# A nanobody against the helical face of a C2 domain-containing protein

The target, a C2 domain-containing protein: MGIISFVFVVQSTVLPDTSKKSRQKTRAVAKTTNPIFNHTMVYDGFKPEDLKEACVELSVWDHNKFANHFLGGLRIGLGTGKSYGIAVDWMDSTLDEATLWERMINSPNTWVEDTLPLRMLMVAKMTK

The starting nanobody: EVQLVESGGGLVQAGGSLRLSCVASGIDFDLNRMAWYRQPPGNERDWVATIQGDSTKYADSVKGRFTVSRDNAKNTLYLQMNSLEPEDTATYYCWDVAAMIWGQGTLVTVSS

Structure prediction before any mutation:
């Protein structure tokens, strides 16, 4: 029986990301099925009014040397179905994801934390 | 104009129950996510519970004791609080996520 080896990377993007400049990544973590990243992603420069319009998309990937495979993701935002007055597919946060974002908005000086299940994201580009 | 008005607070003995109400106007109640928060004396505002449609989520400290619900015909959000403890003493606020507004709060005091 062979050993299946993963090379885990987590990517973060703030949506809407029209400039494609919000992407951040963790280091790669290999040789385990239970990766721990200990990574802090920082996004600054948000205006308070933008917090209801934004969504942080996290994606977990297997970055082996032959291919990058999407393993699952999260969309952490208010889940309203719209952003800046426009209907968007990516403002689709589950209740658990949306509650974490809401708690963050309402607790500006305190870390909030949760455990969230990774899921398939609706956007087809996440499959490649 | 969106307005939220909480009521139902008061003094209650430990182990007792209270039901809080939050009457909303100016929103589409069926489509909105609403929440309860509480602010204990001298402390910051803490999340208690959230409801969206039929789905609910609770803070660990109240799980099993508090139930959030709503009556869309009355535009009213409820918080049923059972097995109250002195640590539940706080001003309770309702929160509408879409409008990002608070009510004025209702005081709950739990005596030993």
């Amino acid at each position: 029986m062979g050993i299946i080896s993963f090379v885990f990377v987590v990517q973060s993007t703030v949506l809407p990301d029209t400039s494609k400049k919000s992407r951040q990544k963790t280091r790669a973590v290999a040789k385990t099925t239970n990766p721990i990243f200990n990574h802090t992603m920082v996004y600054d420069g948000f205006k308070p009014e933008d917090l209801k319009e934004a969504c942080v998309e996290l994606s977990v990937w297997d970055h082996n040397k032959f291919a990058n495979h999407f393993l699952g993701g999260l969309r952490i935002g208010l889940g309203t179905g719209k952003s800046y007055g426009i209907a968007v597919d990516w403002m689709d946060s589950t209740l658990d994801e949306a509650t974490l974002w809401e708690r963050m908005i309402n607790s500006p000086n305190t870390w909030v934390e949760d455990t969230l299940p990774l899921r398939m994201l609706m956007v087809a580009k996440m499959t490649k | 104009e969106v307005q939220l008005v909480e009521s139902g607070g008061g003094l209650v003995q430990a182990g007792g129950s209270l039901r809080l109400s939050c009457v909303a106007s100016g929103i589409d109640f069926d489509l909105n996510r609403m929440a309860w928060y509480r602010q204990p004396p001298g402390n910051e505002r803490d999340w208690v519970a959230t409801i969206q449609g039929d789905s609910t989520k609770y803070a660990d400290s109240v799980k099993g004791r508090f139930t959030v619900s709503r009556d869309n015909a009355k535009n009213t959000l409820y918080l049923q609080m059972n097995s109250l403890e002195p640590e539940d003493t706080a001003t309770y606020y309702c929160w509408d996520v879409a409008a990002m507004i608070w009510g004025q709060g209702t005081l709950v005091t739990v005596s030993s």

Residues are numbered sequentially along each chain, not by an antibody scheme. Every structure and binding effect described here was computed, not measured.

The site centred on the target's helical stretch from L95 to N106, flanked by helical K52 and by loop residues including L78, G79, S93 and D114. The nanobody initially met it with R33 in CDR1, K57 in CDR2, W95, V97 and M100 in CDR3, and framework residues Y37, W47 and W102. Each round mutated the best design so far, the working design, and was compared with it.

## CDR3 and the helix

The first round made A99E, and the predicted hold on the target was neither firmer nor looser. Neither side chain made a steady contact at this CDR3 position. The binder's V97 lost its contact with target E102, at no evident cost, and the mutation was not kept.

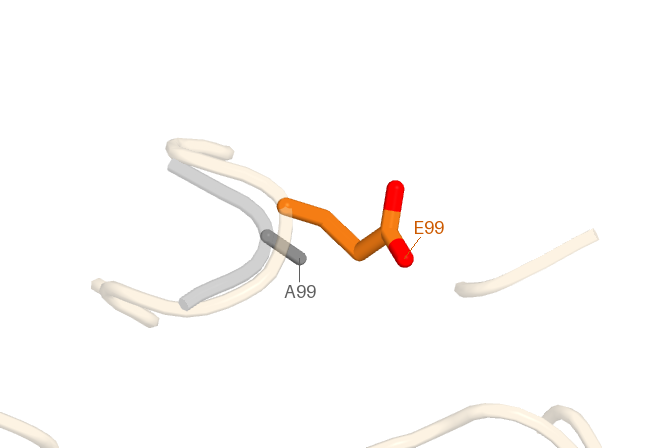
A99E, with no target residue close enough to draw; in the close-ups, old side chains are gray, new ones orange and target residues blue. Throughout, dashed lines are the polar contacts of just the one model drawn; the text counts only contacts that most of the models share.

Relative to the working design, W95Q/M100E was predicted to bind far worse. The binder's W95 had lain against target E102 and N106, and its M100 against target K52 and I105. The mutant could not be placed on the target with confidence. Replacing two large nonpolar surfaces with polar ones probably removed important packing, though the damage could not be divided between them.

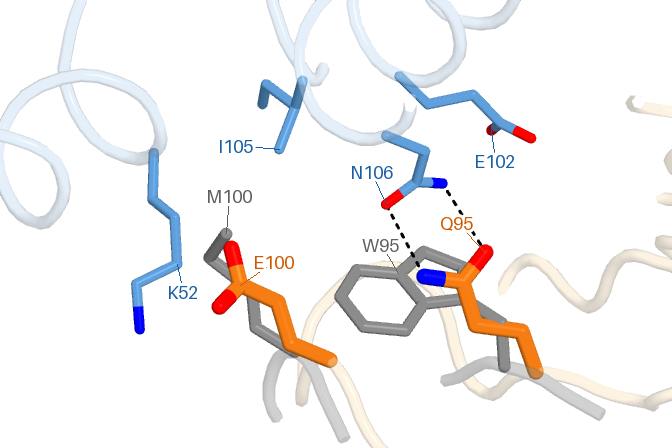
W95Q/M100E, with target K52, E102, I105 and N106.

## CDR1 and CDR2 around target L78 and L95

With R33S/K57S, predicted affinity fell steeply. The binder's R33 had hydrogen-bonded to the backbone of target L78 and rested on target L95 and A98. Its K57 had lain across target D96 and T99, forming salt bridges with D96 and D114. Serines have neither that reach nor that charge, and again no reliable pose emerged.

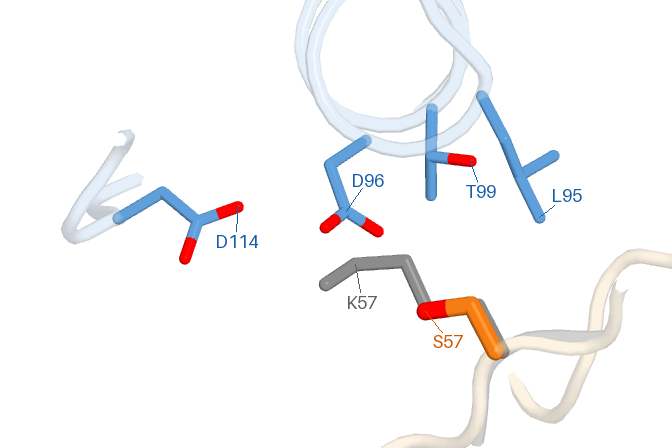
K57S, with target L95, D96, T99 and D114.

Q52R/V97S made predicted binding stronger. In CDR2, glutamine had only grazed target L95, whereas the longer arginine settled against it. In CDR3, serine gave up valine's packing on target L78 and only brushed target E102. The new packing was a plausible source of the gain, but neither mutation was tested alone. Both entered the working design.

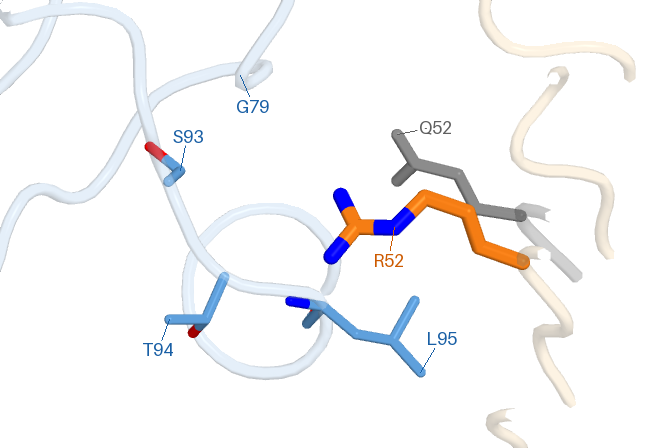
Q52R, with target G79, S93, T94 and L95.

Carrying A35E/R52Y, the binder was expected to bind much less readily. The pose shifted, and the binder's Y37 and W95 lost their hydrogen bonds to target E102. Its Y52 left target L95 for W61, F70 and M122, with a hydrogen bond to target E57. Its E35 paired with target K125 but sat near the like-charged D89. The original alanine had been just within reach of target E102, so an acid there may have been repelled from the original site.

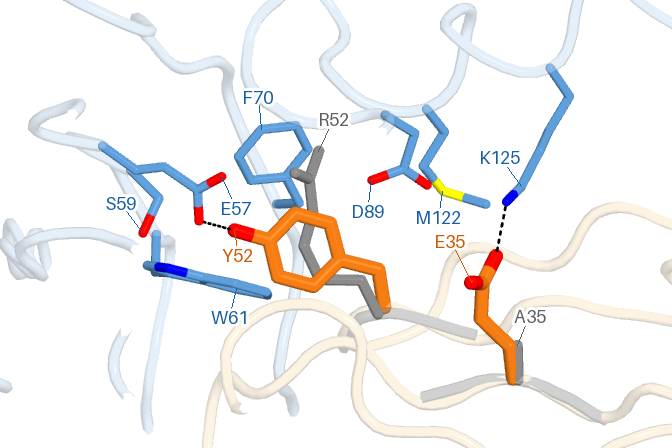
A35E/R52Y, with the old binder laid onto the new pose and target E57, W61, F70, D89, M122 and K125 among the residues drawn.

The single mutation R33L enhanced predicted binding. Arginine had bonded to the backbone of target L78, packed on target L95 and A98, and by now formed a salt bridge with target E102. Leucine simply packed on target A98 and E102, but its neighbours gained contacts. The binder's R52 hydrogen-bonded to the backbones of target L78 and S93, and its T50 to target E102, although its W95 lost a bond to that glutamate. Removing one arginine apparently let the other take over the loop backbone. R33L joined the working design.

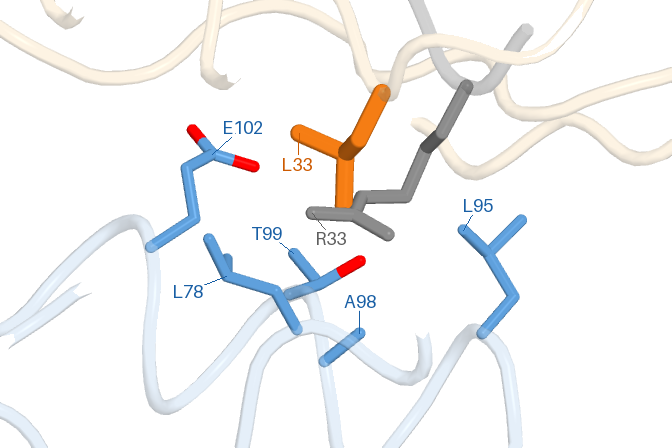
R33L, with target L78, L95, A98, T99 and E102.

Judged against this new working design, L33T/S55D had a looser predicted hold. Threonine made only glancing contact with target L78 and E102, while aspartate lay on target L95 as serine had. The binder's R52 and S97 both lost contacts with target L78. The shorter side chain at 33 probably filled the space less well, though an added acid near an acidic helix may also have counted.

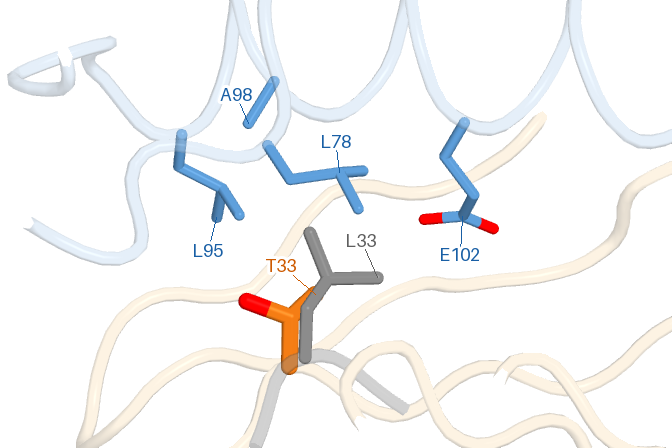
L33T, with target L78, L95, A98 and E102.

## Loop positions 31, 54 and 99

L31G was predicted to bind about the same as the working design. Neither residue at this CDR1 position held a steady contact with the target, and the leucine stayed.

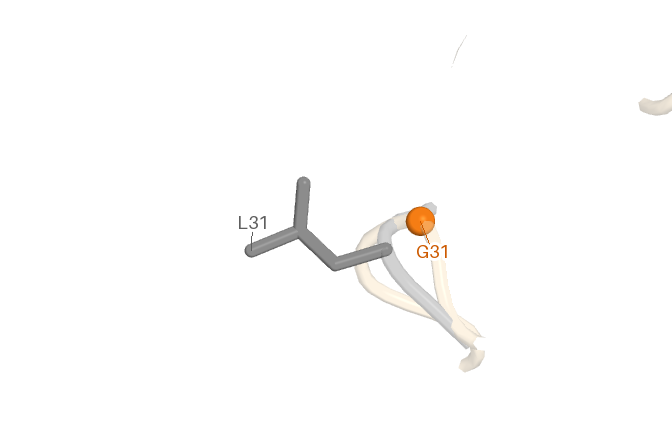
L31G, with no target residue near enough to draw.

With D54S/A99E, computed affinity was preserved. Both positions, in CDR2 and CDR3, lacked steady target contacts before and after, which would explain why moving a negative charge between them mattered so little. Neither mutation was carried forward.

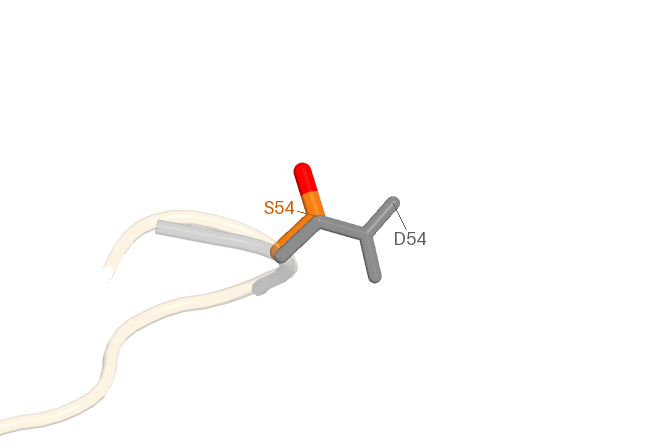
D54S, with no target residue in drawing range.

## The target's loop backbone and K52

R52L/M100D made predicted binding far weaker. Leucine still packed on target L95 but could not supply arginine's hydrogen bonds to the backbones of target L78 and S93. Aspartate lost methionine's contacts with target K52 and I105, and formed no steady salt bridge with that lysine. The binder's S97 also came away from target L78.

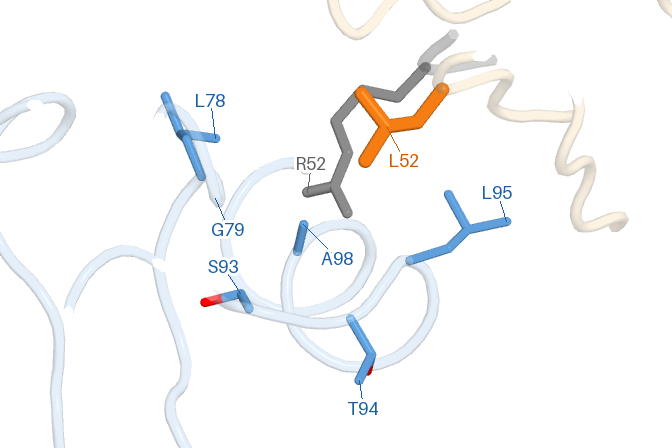
R52L from R52L/M100D, with target L78, G79, S93, L95 and A98.

Given R52L/A98G, the binder was expected to bind less readily. The same two arginine hydrogen bonds disappeared, while the binder's G98 kept the backbone bond that alanine had made to target K52. That pointed to R52L as the likelier cause. The milder loss also suggested that M100D had done additional harm in the previous round.

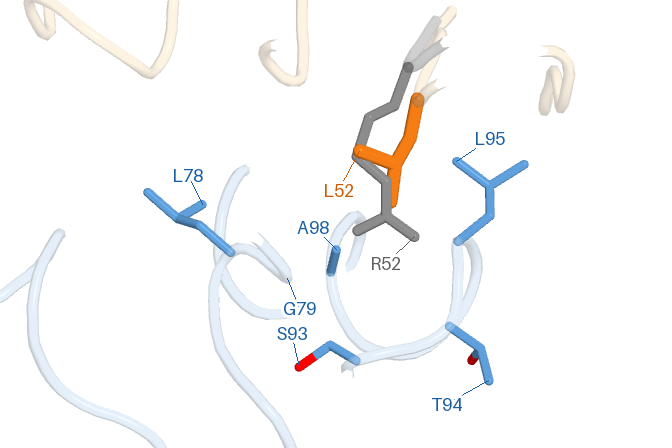
R52L from R52L/A98G, with target L78, G79, S93, L95 and A98.

The R52H/S97M mutant showed greatly diminished binding in the prediction. Histidine made neither backbone bond and scarcely reached target G79 and L95. Methionine lay on target L78 as serine had, and the binder's L33 lost its packing on target A98. Histidine was probably too short to stand in for arginine, and the extra bulk at 97 may have added strain.

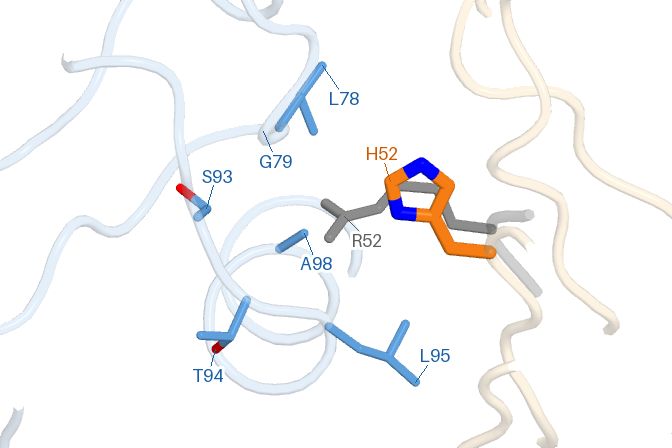
R52H, with target L78, G79, S93, L95 and A98.

T50S/S97R had a looser predicted hold than the working design. Serine at 50 kept the hydrogen bond to target E102. The new R97 bonded to the backbones of target L78 and G79 and packed on L78 and T80. However, the binder's R52 lost its bond to target L78, its L33 lost contact with target E102, and its A98 lost the bond to target K52. Two arginines seemed to be competing for one stretch of backbone, as those at 33 and 52 may have done earlier.

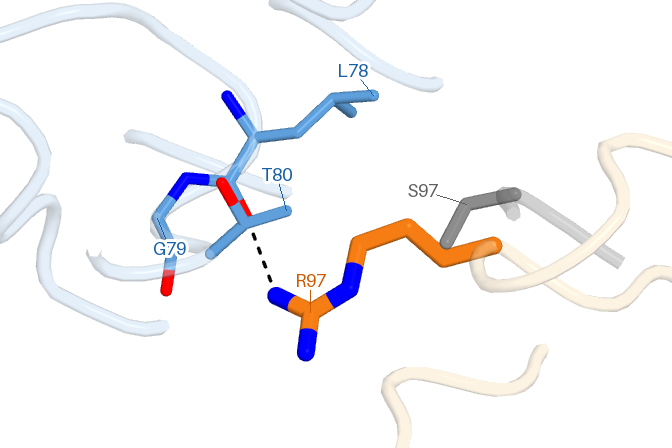
S97R, with target L78, G79 and T80.

## The CDR1 edge and CDR2 near target D96

D30G was expected to bind much as the working design did. This CDR1 position had no steady target contact with either residue, and the mutation was set aside.

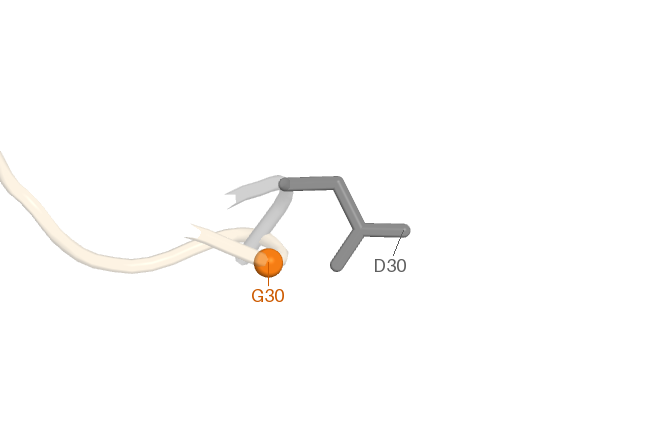
D30G, with no target residue close enough to show.

With T56V/K57L, predicted affinity held steady. Valine, like threonine, only skimmed target L95. Leucine kept lysine's packing on target L95, D96 and T99 without the salt bridge to D96, and the binder's S55 slipped off target L95. Covering the helix thus seemed to matter more at 57 than carrying a charge. The working design was unchanged.

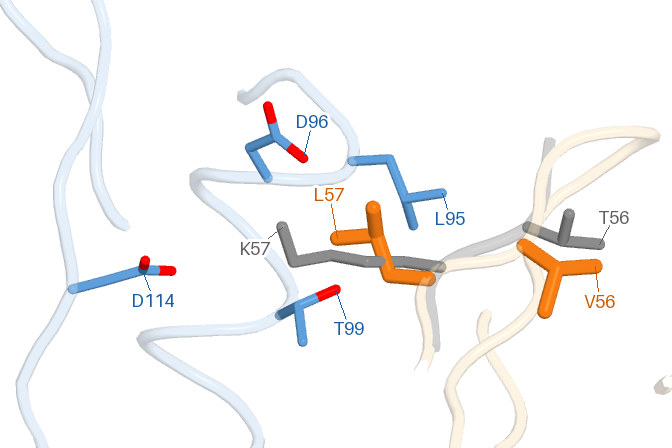
T56V/K57L, with target L95, D96, T99 and D114.

T50N/K57R made no real difference to predicted binding. Asparagine kept the hydrogen bond to target E102, added one to target T99 and packed on target L95. Arginine retained lysine's contacts and added a backbone bond to target D96 and a salt bridge to target D114. The binder's L33, W47 and R52 gained contacts too. The contacts did not explain why this brought no benefit, and the pair was not adopted.

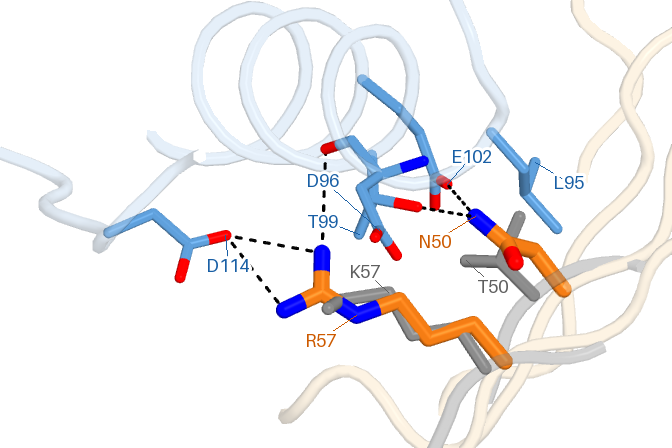
T50N/K57R, with target L95, D96, T99, E102 and D114.

## What the target wants

The best design carried R33L/Q52R/V97S. It was predicted to bind far better than the starting nanobody, with a confidently modelled interface.

Its sequence: EVQLVESGGGLVQAGGSLRLSCVASGIDFDLNLMAWYRQPPGNERDWVATIRGDSTKYADSVKGRFTVSRDNAKNTLYLQMNSLEPEDTATYYCWDSAAMIWGQGTLVTVSS

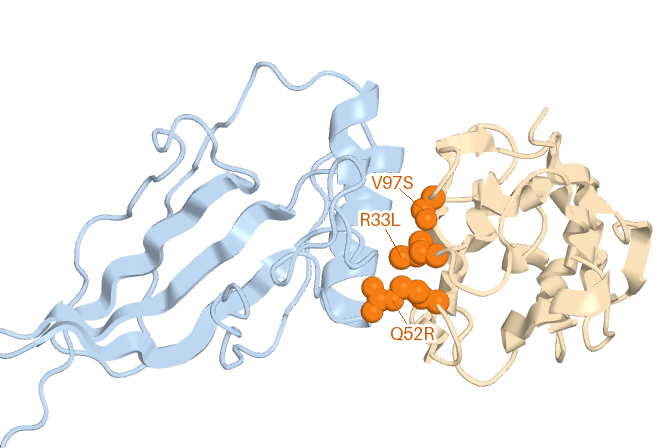
The final complex, with the target pale blue, the binder pale orange and the side chains that differ from the start as orange spheres.

The predictions favored a binder that covers the target's L95 to N106 helix and places a single arginine, at binder position 52, against the backbones of target L78 and S93. Around it they favored leucine at 33, a small residue at 97, a hydrogen-bonding side chain at 50 for target E102, and a side chain at 57 long enough to pack, charged or not. The binder's W95 and M100 appeared worth keeping as large, mostly nonpolar residues. Its framework Y37, W47 and W102 also lined the helix but were never varied.

Binder positions 30, 31, 54 and 99 tolerated the mutations tried. The predictions argued against replacing R52, crowding it with a second arginine, or putting acids at binder positions 35, 55 or 100, although most of that evidence came from paired mutations.